Q: What chemical problem does this site on the KTSC domain-containing protein pose?

A: It mixes aromatic rings, small serines and charges of both signs. A binder has to cover nonpolar surface while offering partners to any polar groups it takes out of water.

Q: The binder is an antibody Fv, with each chain numbered sequentially rather than by an antibody scheme.

Target: MNLKPVSSSRMNAVGWENNTMFIKFKDGSVYAYMNVSESHYIDFINSPSLGSALARFDKIHPYHRV

Starting design: VH: QVQLQQPGAELVQPGTSVRLSCKASGYTFTKYKMHWVKQRPGQGLEWIGEIYPKDGEANYNEKFKTKATLTVDKSSSTAYMQLSSLTSEDSAVYYCTRSDVKHEVLDYWGQGTLVTVSA VL: DIQMTQSPASLSASVGETVTITCRASGNTDGSIAWYQQKQGKSPQLLVYNFKKLADGVPSRFSGSESGTQYSLKINSLQPEDFGSYYCQHSDEKTWTFGSGTKLELK

Backbone model:
Amino acid sequence: MNLKPVSSSRMNAVGWENNTMFIKFKDGSVYAYMNVSESHYIDFINSPSLGSALARFDKIHPYHRV
Amino acid sequence: QVQLQQPGAELVQPGTSVRLSCKASGYTFTKYKMHWVKQRPGQGLEWIGEIYPKDGEANYNEKFKTKATLTVDKSSSTAYMQLSSLTSEDSAVYYCTRSDVKHEVLDYWGQGTLVTVSA
Amino acid sequence: DIQMTQSPASLSASVGETVTITCRASGNTDGSIAWYQQKQGKSPQLLVYNFKKLADGVPSRFSGSESGTQYSLKINSLQPEDFGSYYCQHSDEKTWTFGSGTKLELK
Repeated sequence: MNLKPVSSSRMNAVGWENNTMFIKFKDGSVYAYMNVSESHYIDFINSPSLGSALARFDKIHPYHRV
Repeated sequence: QVQLQQPGAELVQPGTSVRLSCKASGYTFTKYKMHWVKQRPGQGLEWIGEIYPKDGEANYNEKFKTKATLTVDKSSSTAYMQLSSLTSEDSAVYYCTRSDVKHEVLDYWGQGTLVTVSA
Repeated sequence: DIQMTQSPASLSASVGETVTITCRASGNTDGSIAWYQQKQGKSPQLLVYNFKKLADGVPSRFSGSESGTQYSLKINSLQPEDFGSYYCQHSDEKTWTFGSGTKLELK
């Protein structure tokens, strides 16, 4: 799965596959967010602030470091 | 054993500049952002800005954009803040503190440097 | 920029009491919230991050919560070591803003 580059002060790239959103951070770490529907992923990547959108996802979706 | 070491005090004259240091140890310096926070006596905390040692990119609170300059020296794992054109308003304790890139939390703090600006 | 208004500014309480400190954002609540404790003459220490997650080593008598633009830190059964100042902090991708602070004093 290929991650798509994004403009963010802390994230380098994001991707989505099989109800899982993946984020690569600037420190090289990768996190998987579980139970993310395609529509929620689309809302995330279209957010005017990815950092703020991620704060909402942190509250709703289980996540772990890959 | 994460540590952020700061000098305890600086006595400086108005109109001059001072460069405060924050030496990091116990972790990989380039994996975390470094922040600077001002606290005047008896008052609250003010965020000055952040710098990411990996690429040297800094972001500032607009209030401090012309007052403070953040730099790092990766070889010595040291972050610096230069305060310019000092006035009595700059007399405060200045903390360095780090953040995780993922979680955006200030998890370890230096002990602070007390800057006193006196004529 | 978002301002974080903390209340109360100061609070007197006895050991064993339960207290709640609140912080209200002046506008858009996007971003994350953390809480810090600062004892007299010491550096701040992280208590709560990501709204309600406790930092390592923080006792379970501390809890964070949110409702709309209001965020709360609750301290159940105050202990002598809990007196000091408390700050909320909002961060978004670009800026970090501390609340005005709450001084918690022994009654």

What kind of evidence is there?

A: All structures and binding outcomes here are computed, and none is measured. Each trial is compared with the current lead, initially the starting design.

Q: The first trial pairs heavy Y52R with light E93Y. What happens?

A: The pair underperforms in silico and is dropped. Originally, heavy Tyr52 rests against target Lys26, while light Glu93 hydrogen-bonds to target Ser8 and Ser9. The variant cannot be placed reliably, so its contacts are unknown, and neither mutation can be blamed alone.

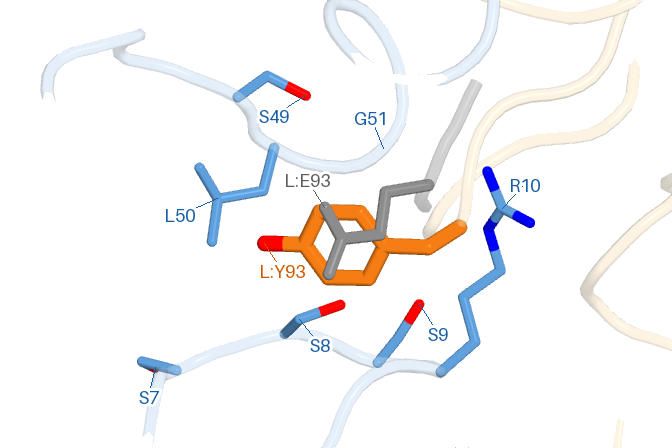
Light E93Y, overlaid on the earlier pose near target Ser8, Ser9 and Gly51, with the old side chain gray, the new one orange and target residues blue. Here and below, any dashes link polar atoms that lie close in one sampled model; the text goes by what most predictions agree on, which may be fewer bonds.

Q: What about heavy E57P with light E93G?

A: This is predicted to be neutral, so the current lead stays. Heavy Glu57 only grazes target Lys26, and proline makes no lasting contact. Light Gly93 gives up the side-chain hydrogen bonds but keeps a backbone bond to target Ser9, suggesting that the glutamate side chain is dispensable.

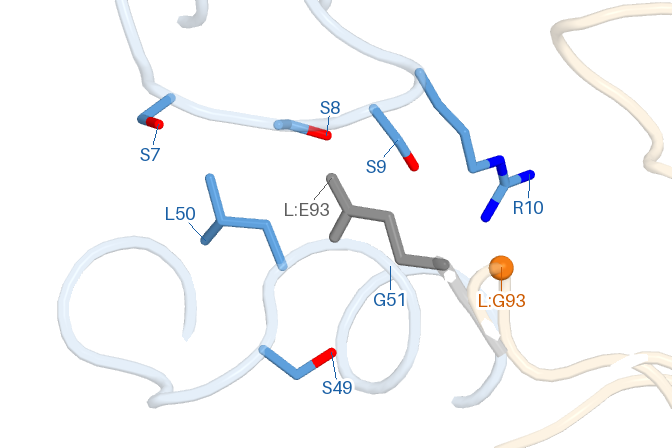
Light E93G beside target Ser8, Ser9 and Gly51.

Q: And light E93D alone?

A: Predicted binding is about the same, and the mutation is not kept. The shorter acid still hydrogen-bonds to target Ser8 and Ser9, adding a salt bridge to target Arg10 and a bond to the backbone of target Gly51. These may only repay the cost of shedding water.

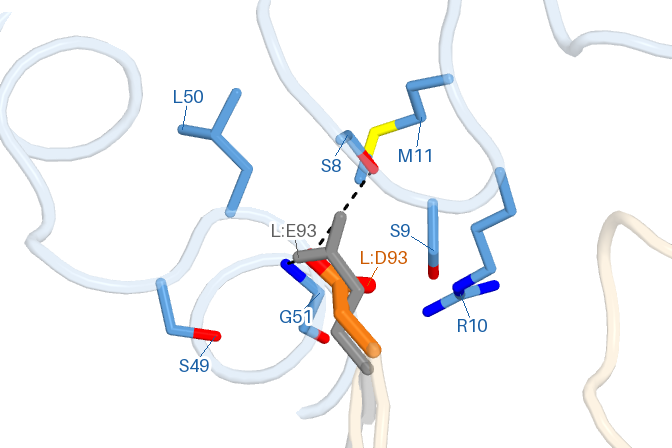
Light E93D with target Ser8, Ser9, Arg10 and Gly51.

Q: How does light S32R fare?

A: It ties with the current lead in silico and is left behind. Light Ser32 brushes target Ala55. Arginine packs against that residue but also brings positive charge near target Arg10, so gain and penalty may cancel.

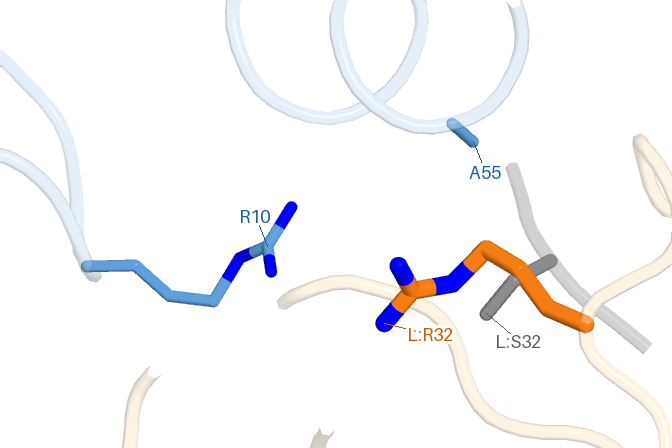
Light S32R near target Arg10 and Ala55.

Q: What comes of light D30E with light S32T?

A: No real change in binding is expected, and neither is retained. Light Asp30 forms a salt bridge with target Arg56, which the longer glutamate trades for hydrogen bonds to target Ser52. Light Thr32 loses serine's faint touch on target Ala55. It looks like an even exchange.

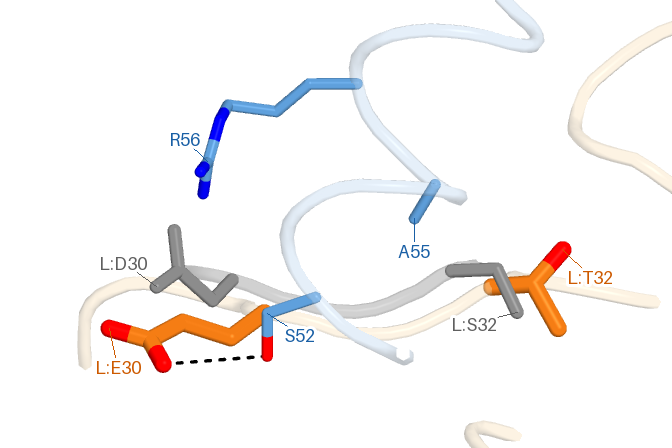
Light D30E and S32T with target Ser52, Ala55 and Arg56.

Q: What does heavy K33S do?

A: It is predicted to be neutral and is not adopted. Heavy Lys33 hydrogen-bonds to the backbone of target Ser9, whereas serine finds no consistent partner. That bond apparently contributes little on balance.

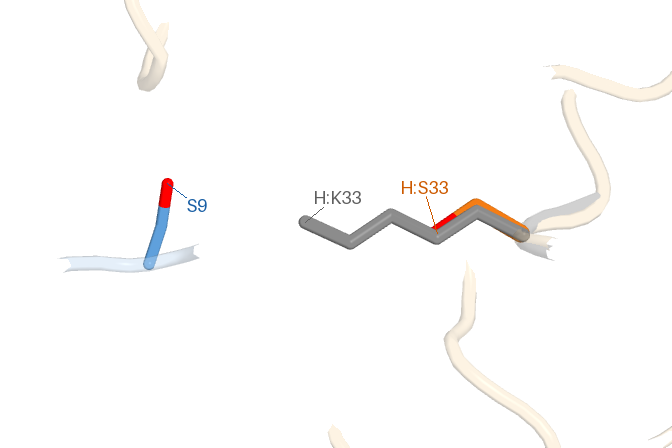
Heavy K33S beside target Ser9.

Q: And light G31L together with light E93R?

A: The variant is expected to be a weaker binder and is discarded. Light Gly31 lies at the edge of target Ser52 and Ala55, and light Glu93 bonds to target Ser8 and Ser9. Larger residues might crowd either spot, but there is no trustworthy model of the new complex to show it.

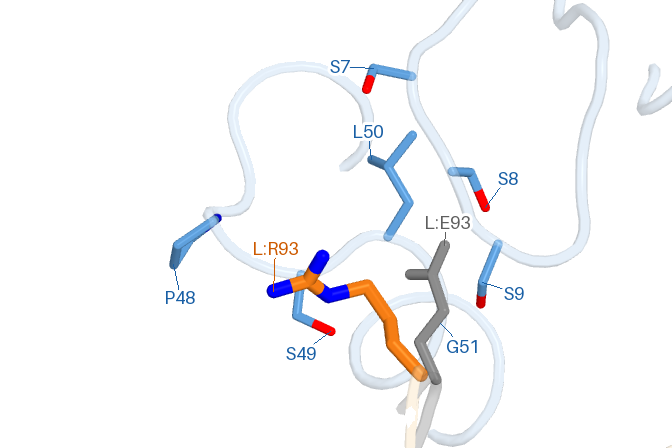
Light E93R near target Ser8, Ser9 and Gly51.

Q: How about light T29I with light D92Q?

A: This pair outperforms in silico and becomes the current lead. Light Ile29 just reaches target Ala55, unlike threonine, while light Gln92 loses aspartate's slight contact with target Ser52. Nearby, light Asp30 shifts its packing from target Ser52 to Ala55 and Arg56, and light Lys94 settles against target Ser9. The benefit may come from loop rearrangement, and cannot be assigned to either mutation.

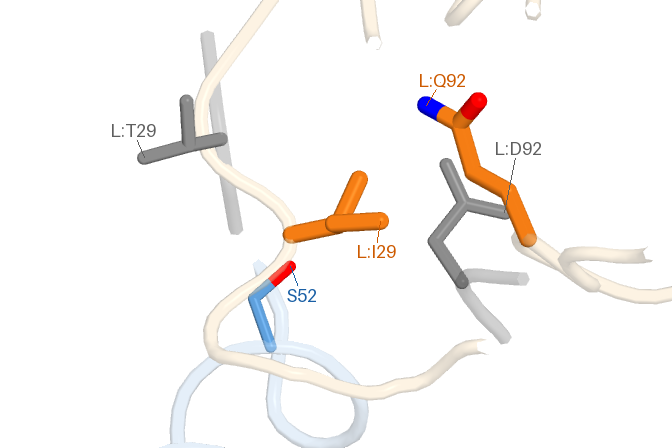
Light D92Q and T29I with target Ser52.

Q: What is the result of heavy K33F?

A: It is predicted to be strongly beneficial and joins the current lead. By now heavy Lys33 only skims target Ser9, and phenylalanine merely skims Ser9 and Lys26, so the contacts do not explain the gain. Since serine is neutral in the earlier background, removing the charge is probably not enough. The ring may support the neighboring binder loops.

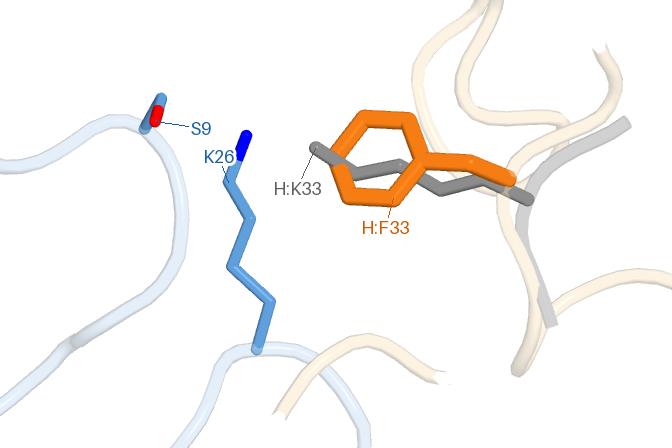
Heavy K33F with target Ser9 and Lys26.

Q: What happens with heavy K102N and light I29L?

A: They underperform by a wide margin in silico and are rejected. Heavy Lys102 lies against target Phe25, Tyr31 and Tyr63, hydrogen-bonds to Tyr33 and forms a salt bridge with Asp58. Its long hydrocarbon stem suits the rings, and its charged tip suits the polar groups. Asparagine keeps target Phe25 and Tyr31 and bonds to Ser29, but loses the rest, including a backbone bond to Arg10. That is the likely cause, although light Leu29 also slips away from target Ala55.

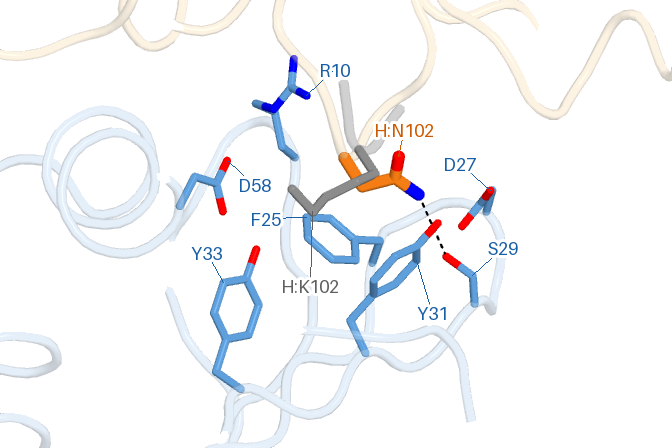
Heavy K102N among target Phe25, Ser29, Tyr31, Tyr33 and Asp58.

Q: And two prolines, heavy D100P and heavy V101P?

A: A stronger binder is expected, and both are carried forward. Heavy Asp100 sits near target Asp27, and proline removes that like-charge pairing without making a contact of its own. Heavy Pro101 keeps valine's packing on target Phe25 and Asp27, adds Lys26, and replaces packing on Arg10 with a backbone hydrogen bond. Heavy His103 also meets target Tyr63. Charge relief and a stiffer loop are both plausible, but the trial does not separate them.

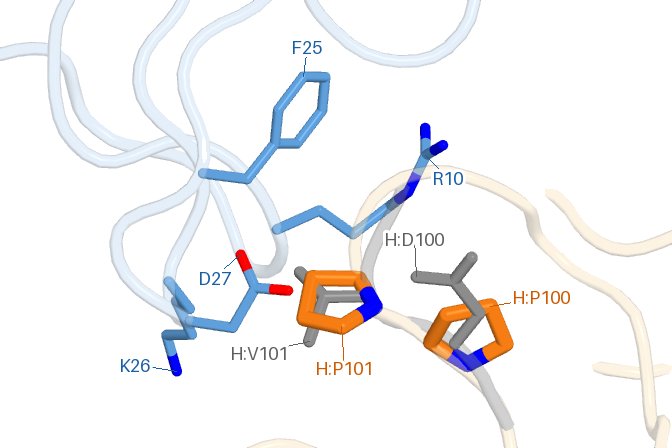
Heavy D100P and V101P with target Arg10, Phe25, Lys26 and Asp27.

Q: What about light N50Y with light E93D?

A: The combination is predicted to be deleterious, so the current lead stands. Light Asn50 hardly touches target Tyr63, while tyrosine packs against and hydrogen-bonds to target Asp58. Light position 93, already marginal, loses contact. Because E93D alone is neutral earlier, suspicion falls on the tyrosine, which may disturb the acid that heavy Lys102 pairs with.

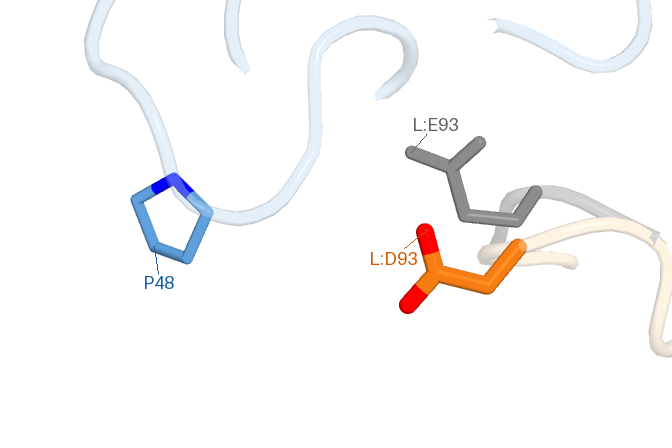
Light E93D near target Pro48, with the old binder overlaid on the new pose.

Q: How do heavy K31R and heavy E104A compare?

A: They match the current lead in silico and are not kept. Heavy Arg31 retains lysine's packing on target Asp27 and adds a bond to its backbone, but approaches the like-charged target Arg65. Heavy Ala104 gives up glutamate's salt bridge to target Arg10. The effects may offset each other, or both may be small.

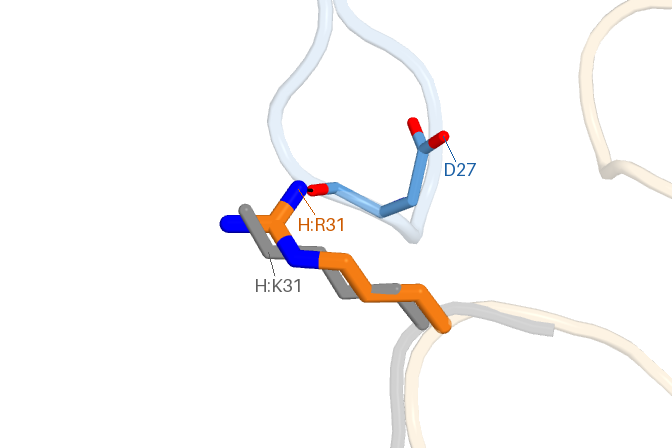
Heavy K31R beside target Asp27.

Q: What follows from heavy H103Y with light S32E?

A: This variant underperforms in silico and is set aside. Heavy Tyr103 lies against target Tyr63, as histidine does. Light Glu32 replaces a glancing contact on target Ala55 with a salt bridge to Arg10, but comes close to Asp58. Repulsion there may outweigh the bridge, though the tyrosine could also contribute.

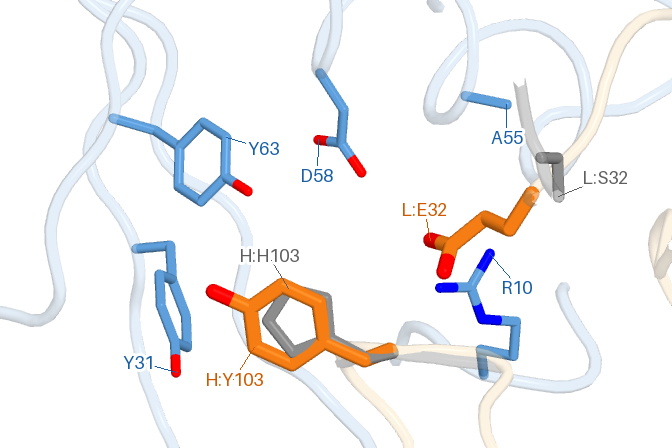
Heavy H103Y and light S32E with target Arg10, Ala55, Asp58 and Tyr63.

Q: And heavy Y52H with heavy K102T?

A: A far weaker binder is expected, and neither mutation is kept. Heavy His52 still rests on target Lys26 but lacks tyrosine's hydrogen bonds to the backbone of Lys26 and Asp27. Heavy Thr102 holds only target Phe25 and Tyr31, losing lysine's reach to Tyr33, Asp58 and Tyr63, and the binder shifts on the target. This fits a need for lysine, although both mutations remove contacts.

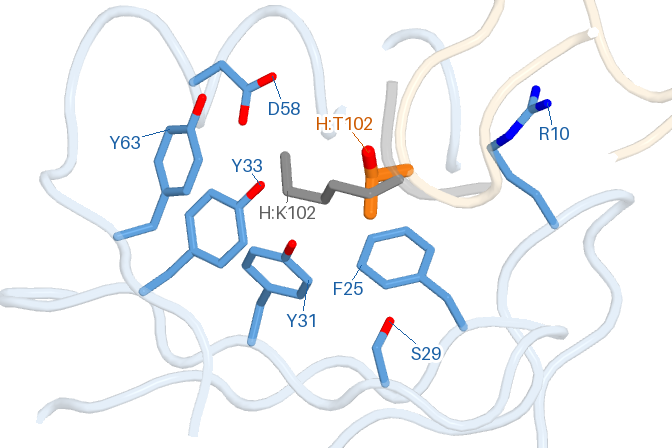
Heavy K102T among target Phe25, Tyr31, Tyr33, Asp58 and Tyr63.

Q: Which design is best overall?

A: The one carrying light T29I and D92Q with heavy K33F, D100P and V101P. It far outperforms the start in silico, and its interface is modelled with confidence.

Final design: VH: QVQLQQPGAELVQPGTSVRLSCKASGYTFTKYFMHWVKQRPGQGLEWIGEIYPKDGEANYNEKFKTKATLTVDKSSSTAYMQLSSLTSEDSAVYYCTRSPPKHEVLDYWGQGTLVTVSA VL: DIQMTQSPASLSASVGETVTITCRASGNIDGSIAWYQQKQGKSPQLLVYNFKKLADGVPSRFSGSESGTQYSLKINSLQPEDFGSYYCQHSQEKTWTFGSGTKLELK

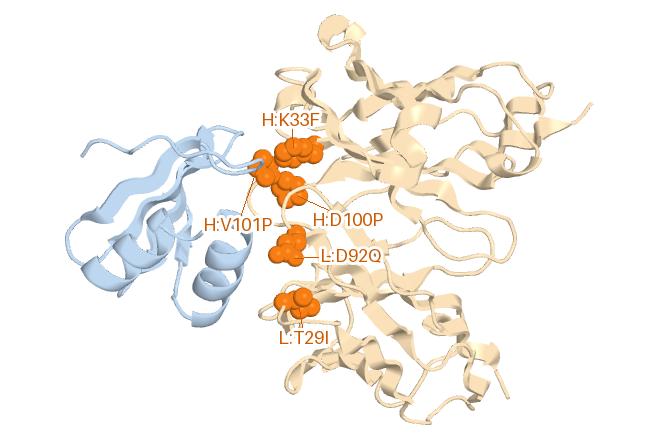
The whole final complex, with the target pale blue, the binder pale orange and side chains that differ from the start as orange spheres.

Q: What does this target want from a binder?

A: The predictions favor a long, positive side chain at heavy 102, where lysine crosses the target's aromatic patch to reach Asp58. Both trials that shorten it fare far worse, though each includes another mutation. They also favor phenylalanine at heavy 33, the only gain traced to a single mutation, along with paired prolines at heavy 100 and 101, and light Ile29 with Gln92.

Around that center, the final model surrounds target Lys26 with heavy Tyr52, Asp55 and Glu57. Heavy Glu104 pairs with target Arg10, and light Glu66 with target Lys59.

More tentatively, the predictions argue against acids near target Asp27 or Asp58, crowding at Asp58, and bulky residues at light 93. An added hydrogen bond or salt bridge is not enough by itself, since several variants gain one with no predicted benefit.